# Changing a nanobody against a bacterial DUF6922 domain

The surface this nanobody covered was a largely helical, hydrophobic face of a bacterial DUF6922 domain-containing protein. Aromatic side chains formed its middle, with an aliphatic patch on one side and the end of the chain on the other.

Target: MQPIKFNKKLFWDYEISEDDLKKEDFLIFYISKVLNNGTLKDVLEIPIELIEKYIDRLNLSSRVRKFWEWYLRMR

Starting nanobody: QVQLQESGGGLVQAGGSLRLSCAASGNISSILFMGWYRQAPGKEREFVAGILDGSTDYADSVKGRFTISRDNAKNTVYLQMNSLKPEDTAVYYCAAVIFLPYPMYWGQGTQVTVSS

Computed backbone of the complex, before any changes:
Amino acid sequence: MQPIKFNKKLFWDYEISEDDLKKEDFLIFYISKVLNNGTLKDVLEIPIELIEKYIDRLNLSSRVRKFWEWYLRMR
Amino acid sequence: QVQLQESGGGLVQAGGSLRLSCAASGNISSILFMGWYRQAPGKEREFVAGILDGSTDYADSVKGRFTISRDNAKNTVYLQMNSLKPEDTAVYYCAAVIFLPYPMYWGQGTQVTVSS
């Protein structure tokens, strides 16, 4: 099992901890932030299976959602 | 900006093989996805194969016959096409998606013609 490597720089305007990433709602929030505004390195640390699991619950911008829904449907 | 240059197309007998190459240049460190699409005359462009961080995906019509791979040292993606059929005849386009803001870039296309 490989945990997601947390990038605290994406959350400069929030108070969050490593323990918050164990909560499903925070994980969904984190994945949303990474896919919308993170770096390529951050995106590649997220298992695609988690993106697929949560895709309908992620808060994504229109273009970001369009790409990931397309990619997940294609695979 | 990313520039994509395809090569390797041509005329081949049914049952034969071709290897397409797509060399990427420009802002290549931000490429999230690379893949191949094809368009036959009078048809819509369709997905063939793609690669995202080592994960490969294929259209059902080409599974088992085509293999996509990437040489990170050369920033080049390949499509090995085996057991070619006349219905594989199309212009093949390389595509890349850049992470943020997720634009898709296209190559110029390379013609593949499979004769019976």

Numbering runs sequentially along each chain, not by an antibody scheme. The target's aromatic cluster comprised F67, W68, W70 and Y71, flanked by L40, V43 and L44 and by the terminal M74 and R75.

All structures and outcomes here came from computer prediction, and none from the bench. In each round, a script made changes to the template, meaning the best design so far, and the variant was compared with it.

## Round 1: S55W/P101Y

S55W/P101Y underperformed badly in silico. In the template, the binder's S55 in CDR2 only grazed the target's I48, Y71 and R75, and P101 in CDR3 grazed target R63. The variant could not be placed reliably on the target. Large rings may not have fitted these margins, or losing proline may have loosened the loop.

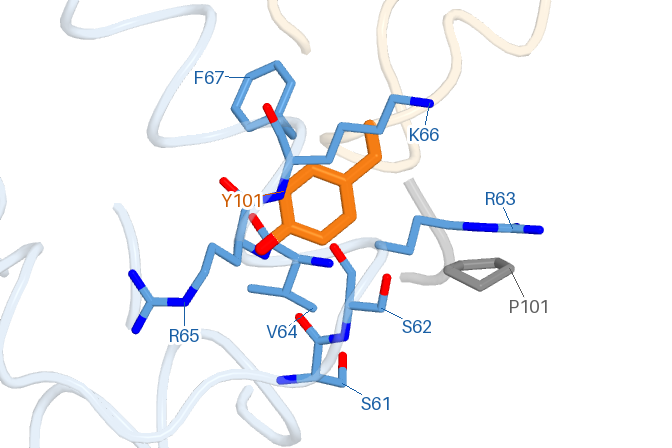
P101Y laid onto the template's pose near target R63, V64 and F67, with the old side chain gray, the new one orange and target residues blue. In every panel, a dashed line is a polar contact in that particular model; the text follows the consensus of the predictions, so the two can differ.

## Round 2: F33Y/F99M/Y102W

This trio brought a large predicted loss. The binder's F33 in CDR1 had rested on the target's F67, W70, Y71 and M74, and F99 in CDR3 on target G38, T39, L40 and V43. Binder Y102 had lain against target R63, V64, F67 and W68, hydrogen bonding to W68 and the L35 backbone. With several well-packed rings altered and no trustworthy pose, no single change could be blamed.

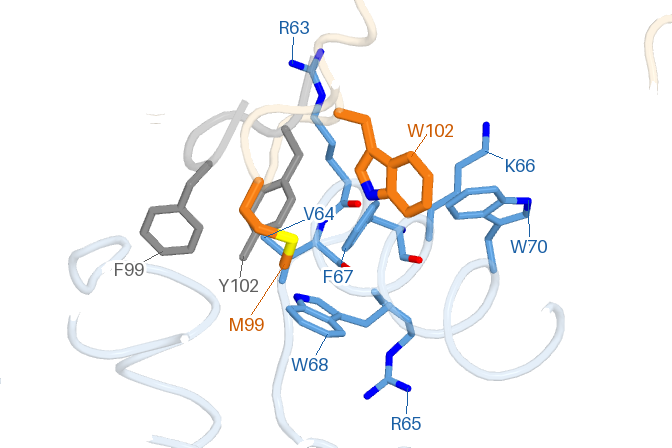
Y102W and F99M laid onto the template's pose, with target R63, V64, F67 and W68.

## Round 3: I31L/D57E/Y102F

I31L/D57E/Y102F was expected to hurt. The binder's I31 in CDR1 had only brushed target L40, while D57 in CDR2 had hydrogen bonded to target Y71 and touched M74 and R75. The changes looked conservative, but phenylalanine lacks the hydroxyl that binder Y102 could use for hydrogen bonding. That was only a possible cause, since the binding mode became uncertain.

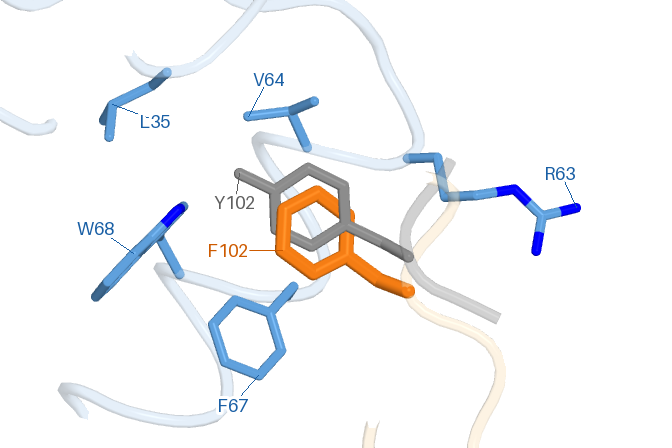
Y102F beside target L35, V64, F67 and W68.

## Round 4: I31L/D57G/Y102N

The predicted loss from I31L/D57G/Y102N was large. Glycine removed the binder side chain that had met target Y71, and asparagine offered polar groups without a ring to cover target V64, F67 and W68. No dependable pose emerged. The steeper drop than in round 3 was consistent with side-chain bulk mattering at binder position 57, 102 or both.

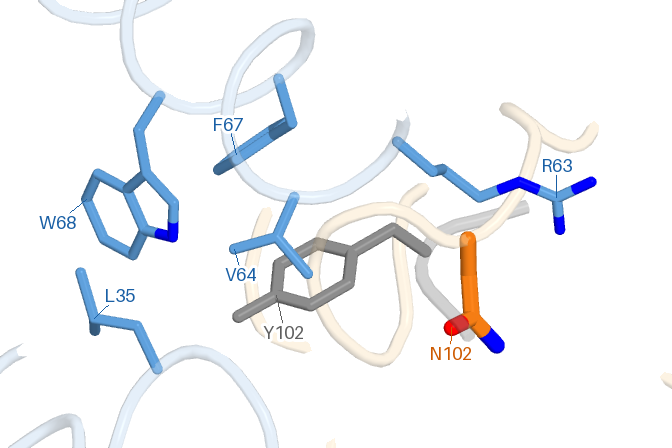
Y102N laid onto the template's pose among target L35, V64, F67 and W68.

## Round 5: L32A/D57R

L32A/D57R underperformed in silico. The binder's L32 in CDR1 had bridged target L40 and F67, a span alanine would struggle to cover. Arginine at binder position 57 reversed the charge beside the target's last residues. The prediction settled on no convincing arrangement, and this round could not separate the two effects.

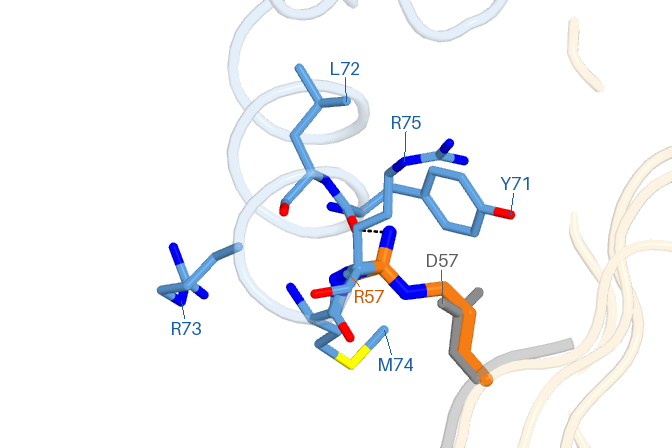
D57R near target Y71, L72, M74 and R75.

## Round 6: D57R

On its own, D57R gave a large predicted gain and became the template. The binder's R57 kept aspartate's contacts with target M74 and R75, lay along Y71 and hydrogen bonded to its backbone. Binder L32 also reached target W68, framework F47 reached W70 and S55 formed a backbone hydrogen bond to Y71, although binder F33 lost M74.

Arginine's long stem and hydrogen-bond donors probably suited this helix end, despite the positive target R75 nearby. The result also pointed to L32A as the liability in round 5.

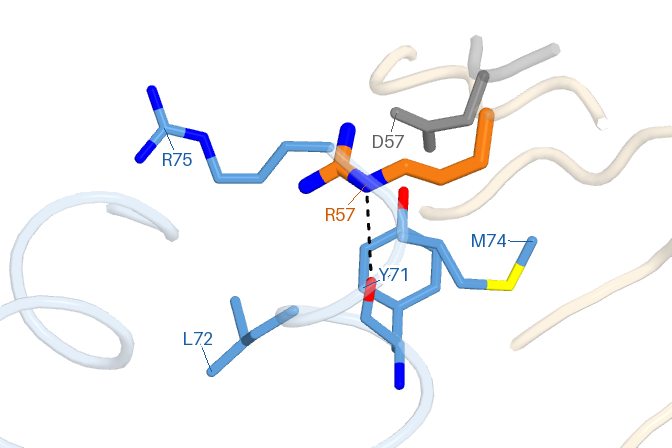
D57R with target Y71, L72, M74 and R75.

## Round 7: L32Y/P101I

With L32Y/P101I, the design underperformed by a wide margin in silico. The binder's L32 had nestled among target L40, F67 and W68, and the backbone of P101 had hydrogen bonded to target R63. The variant had no reliable pose. Tyrosine may have crowded the leucine site, or isoleucine may have altered the shape of CDR3.

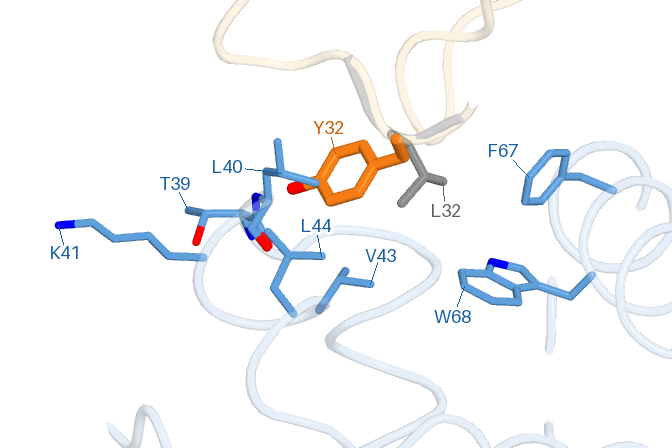
L32Y laid onto the template's pose near target L40, L44, F67 and W68.

## Round 8: S55D/F99H

S55D/F99H outperformed the template in silico and replaced it. The binder's D55 kept serine's hydrogen bonds to target Y71 and added packing against I48 and Y71. Binder H99, however, only skimmed target L40, giving up most of the patch phenylalanine had covered.

Elsewhere, binder S30 reached target L40, L32 reached L44 and R57 bonded to the L72 backbone, while binder F33 lost F67 and Y102 lost R63. The contacts made D55 the likelier contributor, but neither change was tested alone.

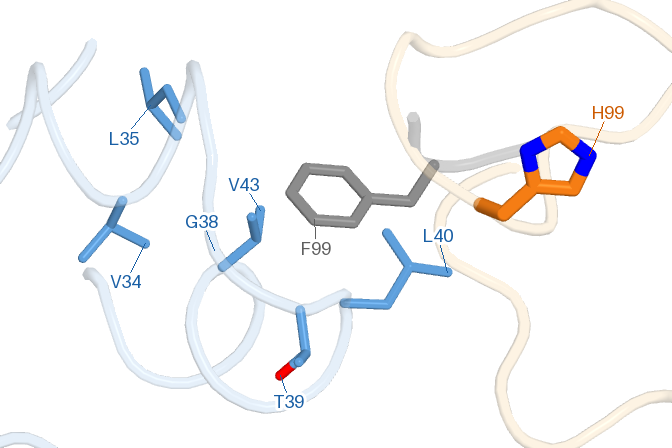
F99H beside target G38, T39, L40 and V43.

## Round 9: L52I

L52I made no appreciable difference in silico and was not kept. Like leucine, the binder's I52 in CDR2 sat against target F67, W68 and Y71. It added a contact with I48 and a backbone hydrogen bond to Y71. The site seemed to accept either isomer, and the extra contacts did not translate into a gain.

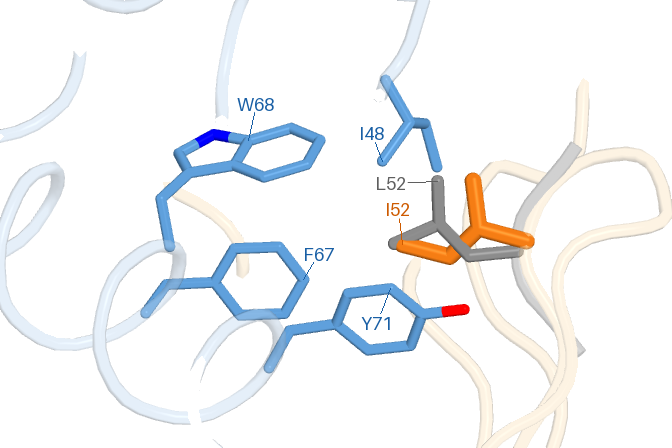
L52I against target I48, F67, W68 and Y71.

## Round 10: S29D

The prediction was essentially unchanged by S29D, so the template stayed. Neither serine nor aspartate at this CDR1 position of the binder made a lasting contact with the target, which probably explained why the added charge mattered so little.

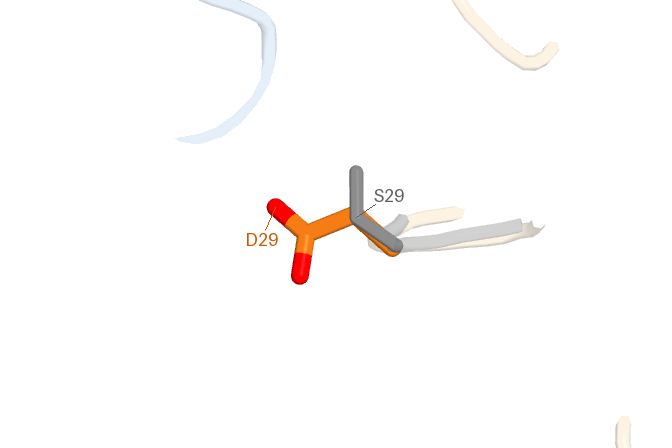
S29D, with no target residue close enough to be drawn.

## Round 11: D53L

D53L came out about level in silico and was set aside. The binder's D53 in CDR2 had touched target L44, and leucine reached both L44 and I48. A hydrophobic side chain suited those neighbors, but binder L32 lost its own contact with L44, perhaps cancelling the benefit.

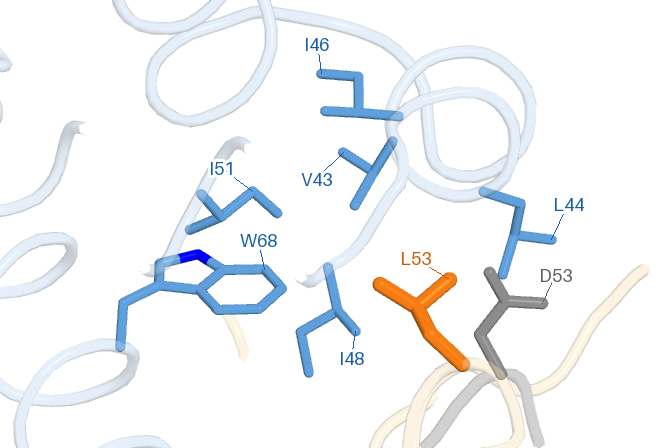
D53L near target V43, L44 and I48.

## Round 12: Y102L

Y102L produced a predicted loss. Leucine kept the binder in contact with target V64 and F67, but the packing on W68 and the hydrogen bonds to W68 and the L35 backbone disappeared. Binder V97 also lost target F67 and M104 lost W70, although binder F33 regained F67. This isolated change suggested that hydrophobicity alone could not replace tyrosine's ring and hydroxyl.

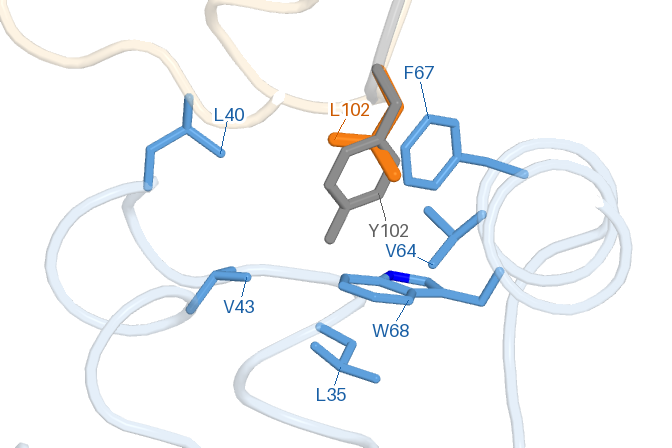
Y102L among target L35, V64, F67 and W68.

## Round 13: L32V/Y58F

L32V/Y58F was expected to hurt considerably. The binder's V32 still touched target L40 and L44 but fell short of F67 and W68, which leucine had reached. Binder position 58 in CDR2 lost only a glancing contact with target R75. The shorter residue at 32 was the more plausible cause, echoing round 5, though it was not isolated here.

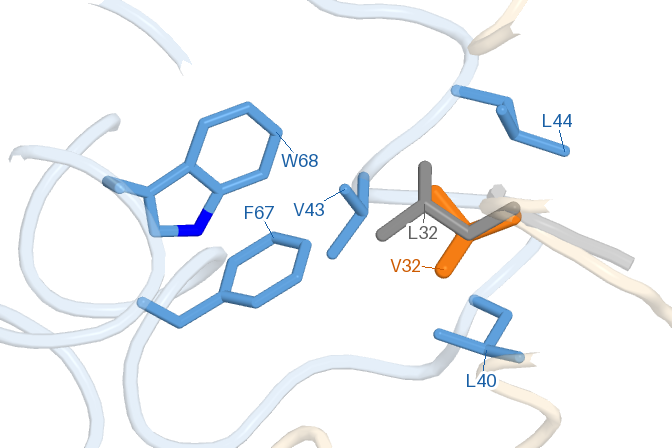
L32V with target L40, L44, F67 and W68.

## Round 14: T56D/R57H

A large predicted loss followed T56D/R57H. The binder's H57 kept target M74 and R75 but lost arginine's packing on Y71 and its bonds to the Y71 and L72 backbone. Binder D56 made no steady contact where threonine had brushed target Y71.

Binder D55 gained a salt bridge to target R75, yet no longer packed against I48 or Y71, and binder F33 also left Y71. The new charge pair apparently could not make up for the reduced contact around that tyrosine.

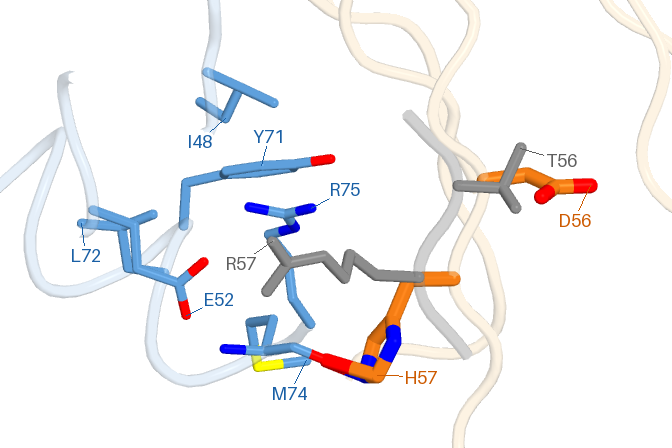
R57H and T56D near target Y71, L72, M74 and R75.

## Round 15: L52F/Y102S/M104Q

This combination underperformed severely in silico, leaving no credible pose. Phenylalanine added bulk where the binder's L52 had fitted against target F67, W68 and Y71. Serine removed the ring of binder Y102, and glutamine made binder position 104 in CDR3 more polar where methionine had lain on target W70. Any of these could have disturbed the fit to the aromatic cluster.

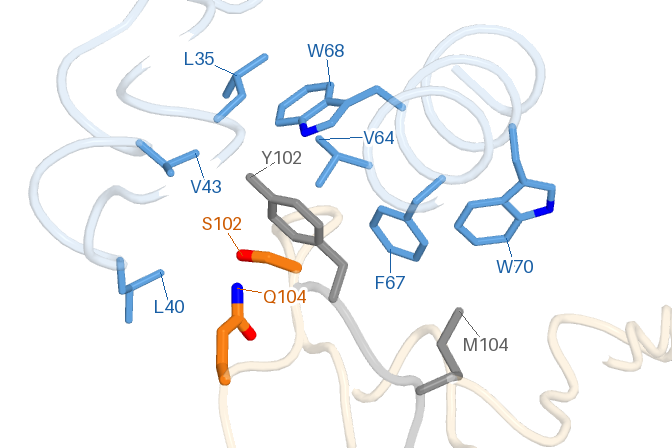
Y102S and M104Q with target V64, F67, W68 and W70.

## Round 16: L32G/P101L

For L32G/P101L, the predicted loss was again large. The binder's G32 barely reached target L40, abandoning L44, F67 and W68. Binder L101 kept proline's contact with target R63 and added V64.

Neighboring contacts shifted too: binder F33, L52 and V97 gained target M74, L44 and W70 respectively, while binder S30, L52 and D55 lost L40, F67 and Y71. The gap left by leucine was a likely cause, although removing proline may have contributed.

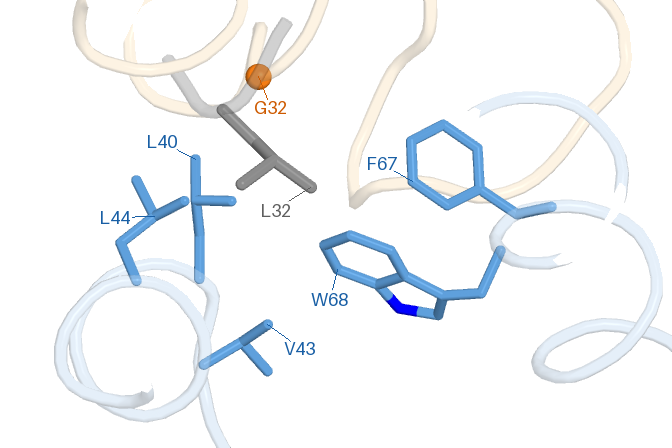
L32G beside target L40, L44, F67 and W68.

## Round 17: F33Y/L52I/H99Y

F33Y/L52I/H99Y yielded a predicted gain and became the template. The binder's Y33 extended its coverage from target W70 and Y71 to F67 and M74, and I52 repeated its contacts from round 9. Binder Y99 covered target T39, L40 and V43, largely vacated by histidine, and hydrogen bonded to the G38 backbone.

Binder R57 also formed a salt bridge with target E52, F47 reached R75 and V97 reached W70. In exchange, binder S30 lost target L40, and L32 lost L44 and W68. Since L52I alone had been neutral, the tyrosines were the likelier contributors.

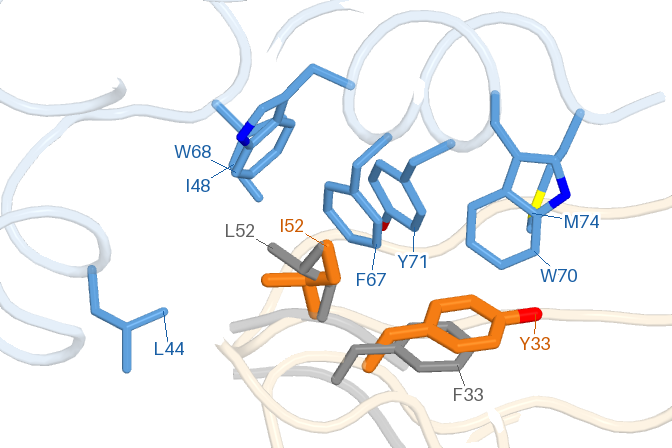
L52I and F33Y against target I48, F67, W70, Y71 and M74.

## Round 18: Y33F

The reversion Y33F underperformed in silico and was dropped. Without the hydroxyl, the binder's ring kept target W70 and Y71 but lost F67 and M74. Binder F47 lost target R75, while R57 gained a bond to the M74 backbone and binder K63 was no longer near the like-charged R75.

This isolated a benefit of tyrosine in this template. No hydrogen bond from it was seen, so its extra reach or ring positioning may have been responsible.

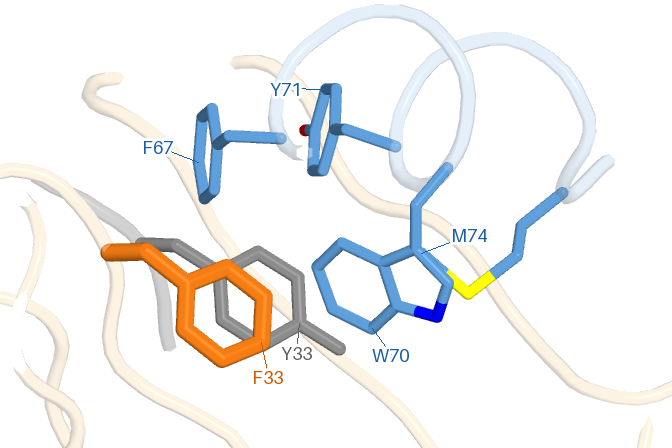
Y33F with target F67, W70, Y71 and M74.

## The final design and what the predictions favored

The best design came from round 17 and carried F33Y/L52I/S55D/D57R/F99Y relative to the start. It far outperformed the starting nanobody in silico, with a confidently predicted interface.

Final nanobody: QVQLQESGGGLVQAGGSLRLSCAASGNISSILYMGWYRQAPGKEREFVAGIIDGDTRYADSVKGRFTISRDNAKNTVYLQMNSLKPEDTAVYYCAAVIYLPYPMYWGQGTQVTVSS

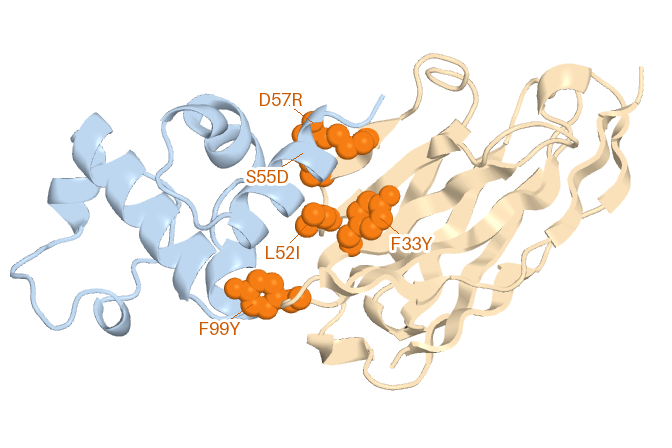
The whole final complex, with the target pale blue, the binder pale orange and side chains that differ from the start as orange spheres.

The predictions favored broad coverage of the target's aromatic cluster, with polar groups at its rim. Single changes gave the clearest support to three binder residues: Y33 across target F67, W70, Y71 and M74; a long, positive R57 reaching target Y71, L72 and E52; and Y102 against target R63 and F67. The earlier hydrogen bonds of Y102 were not evident in the final model, so its ring may have mattered as much as its hydroxyl.

Leucine was favored at binder position 32, between target L40 and F67, and either leucine or isoleucine served at 52. Binder D55 beside target Y71 and Y99 over the G38 to V43 patch fitted well, though each arrived with other changes. Binder F47, V97 and M104 completed the hydrophobic cover.

The predictions argued against shrinking or enlarging binder L32, replacing Y102 or P101, and shortening R57, although most of that evidence came from combined changes. Extra hydrophobic contact at binder position 53 and a charge at the non-contacting position 29 brought no predicted benefit.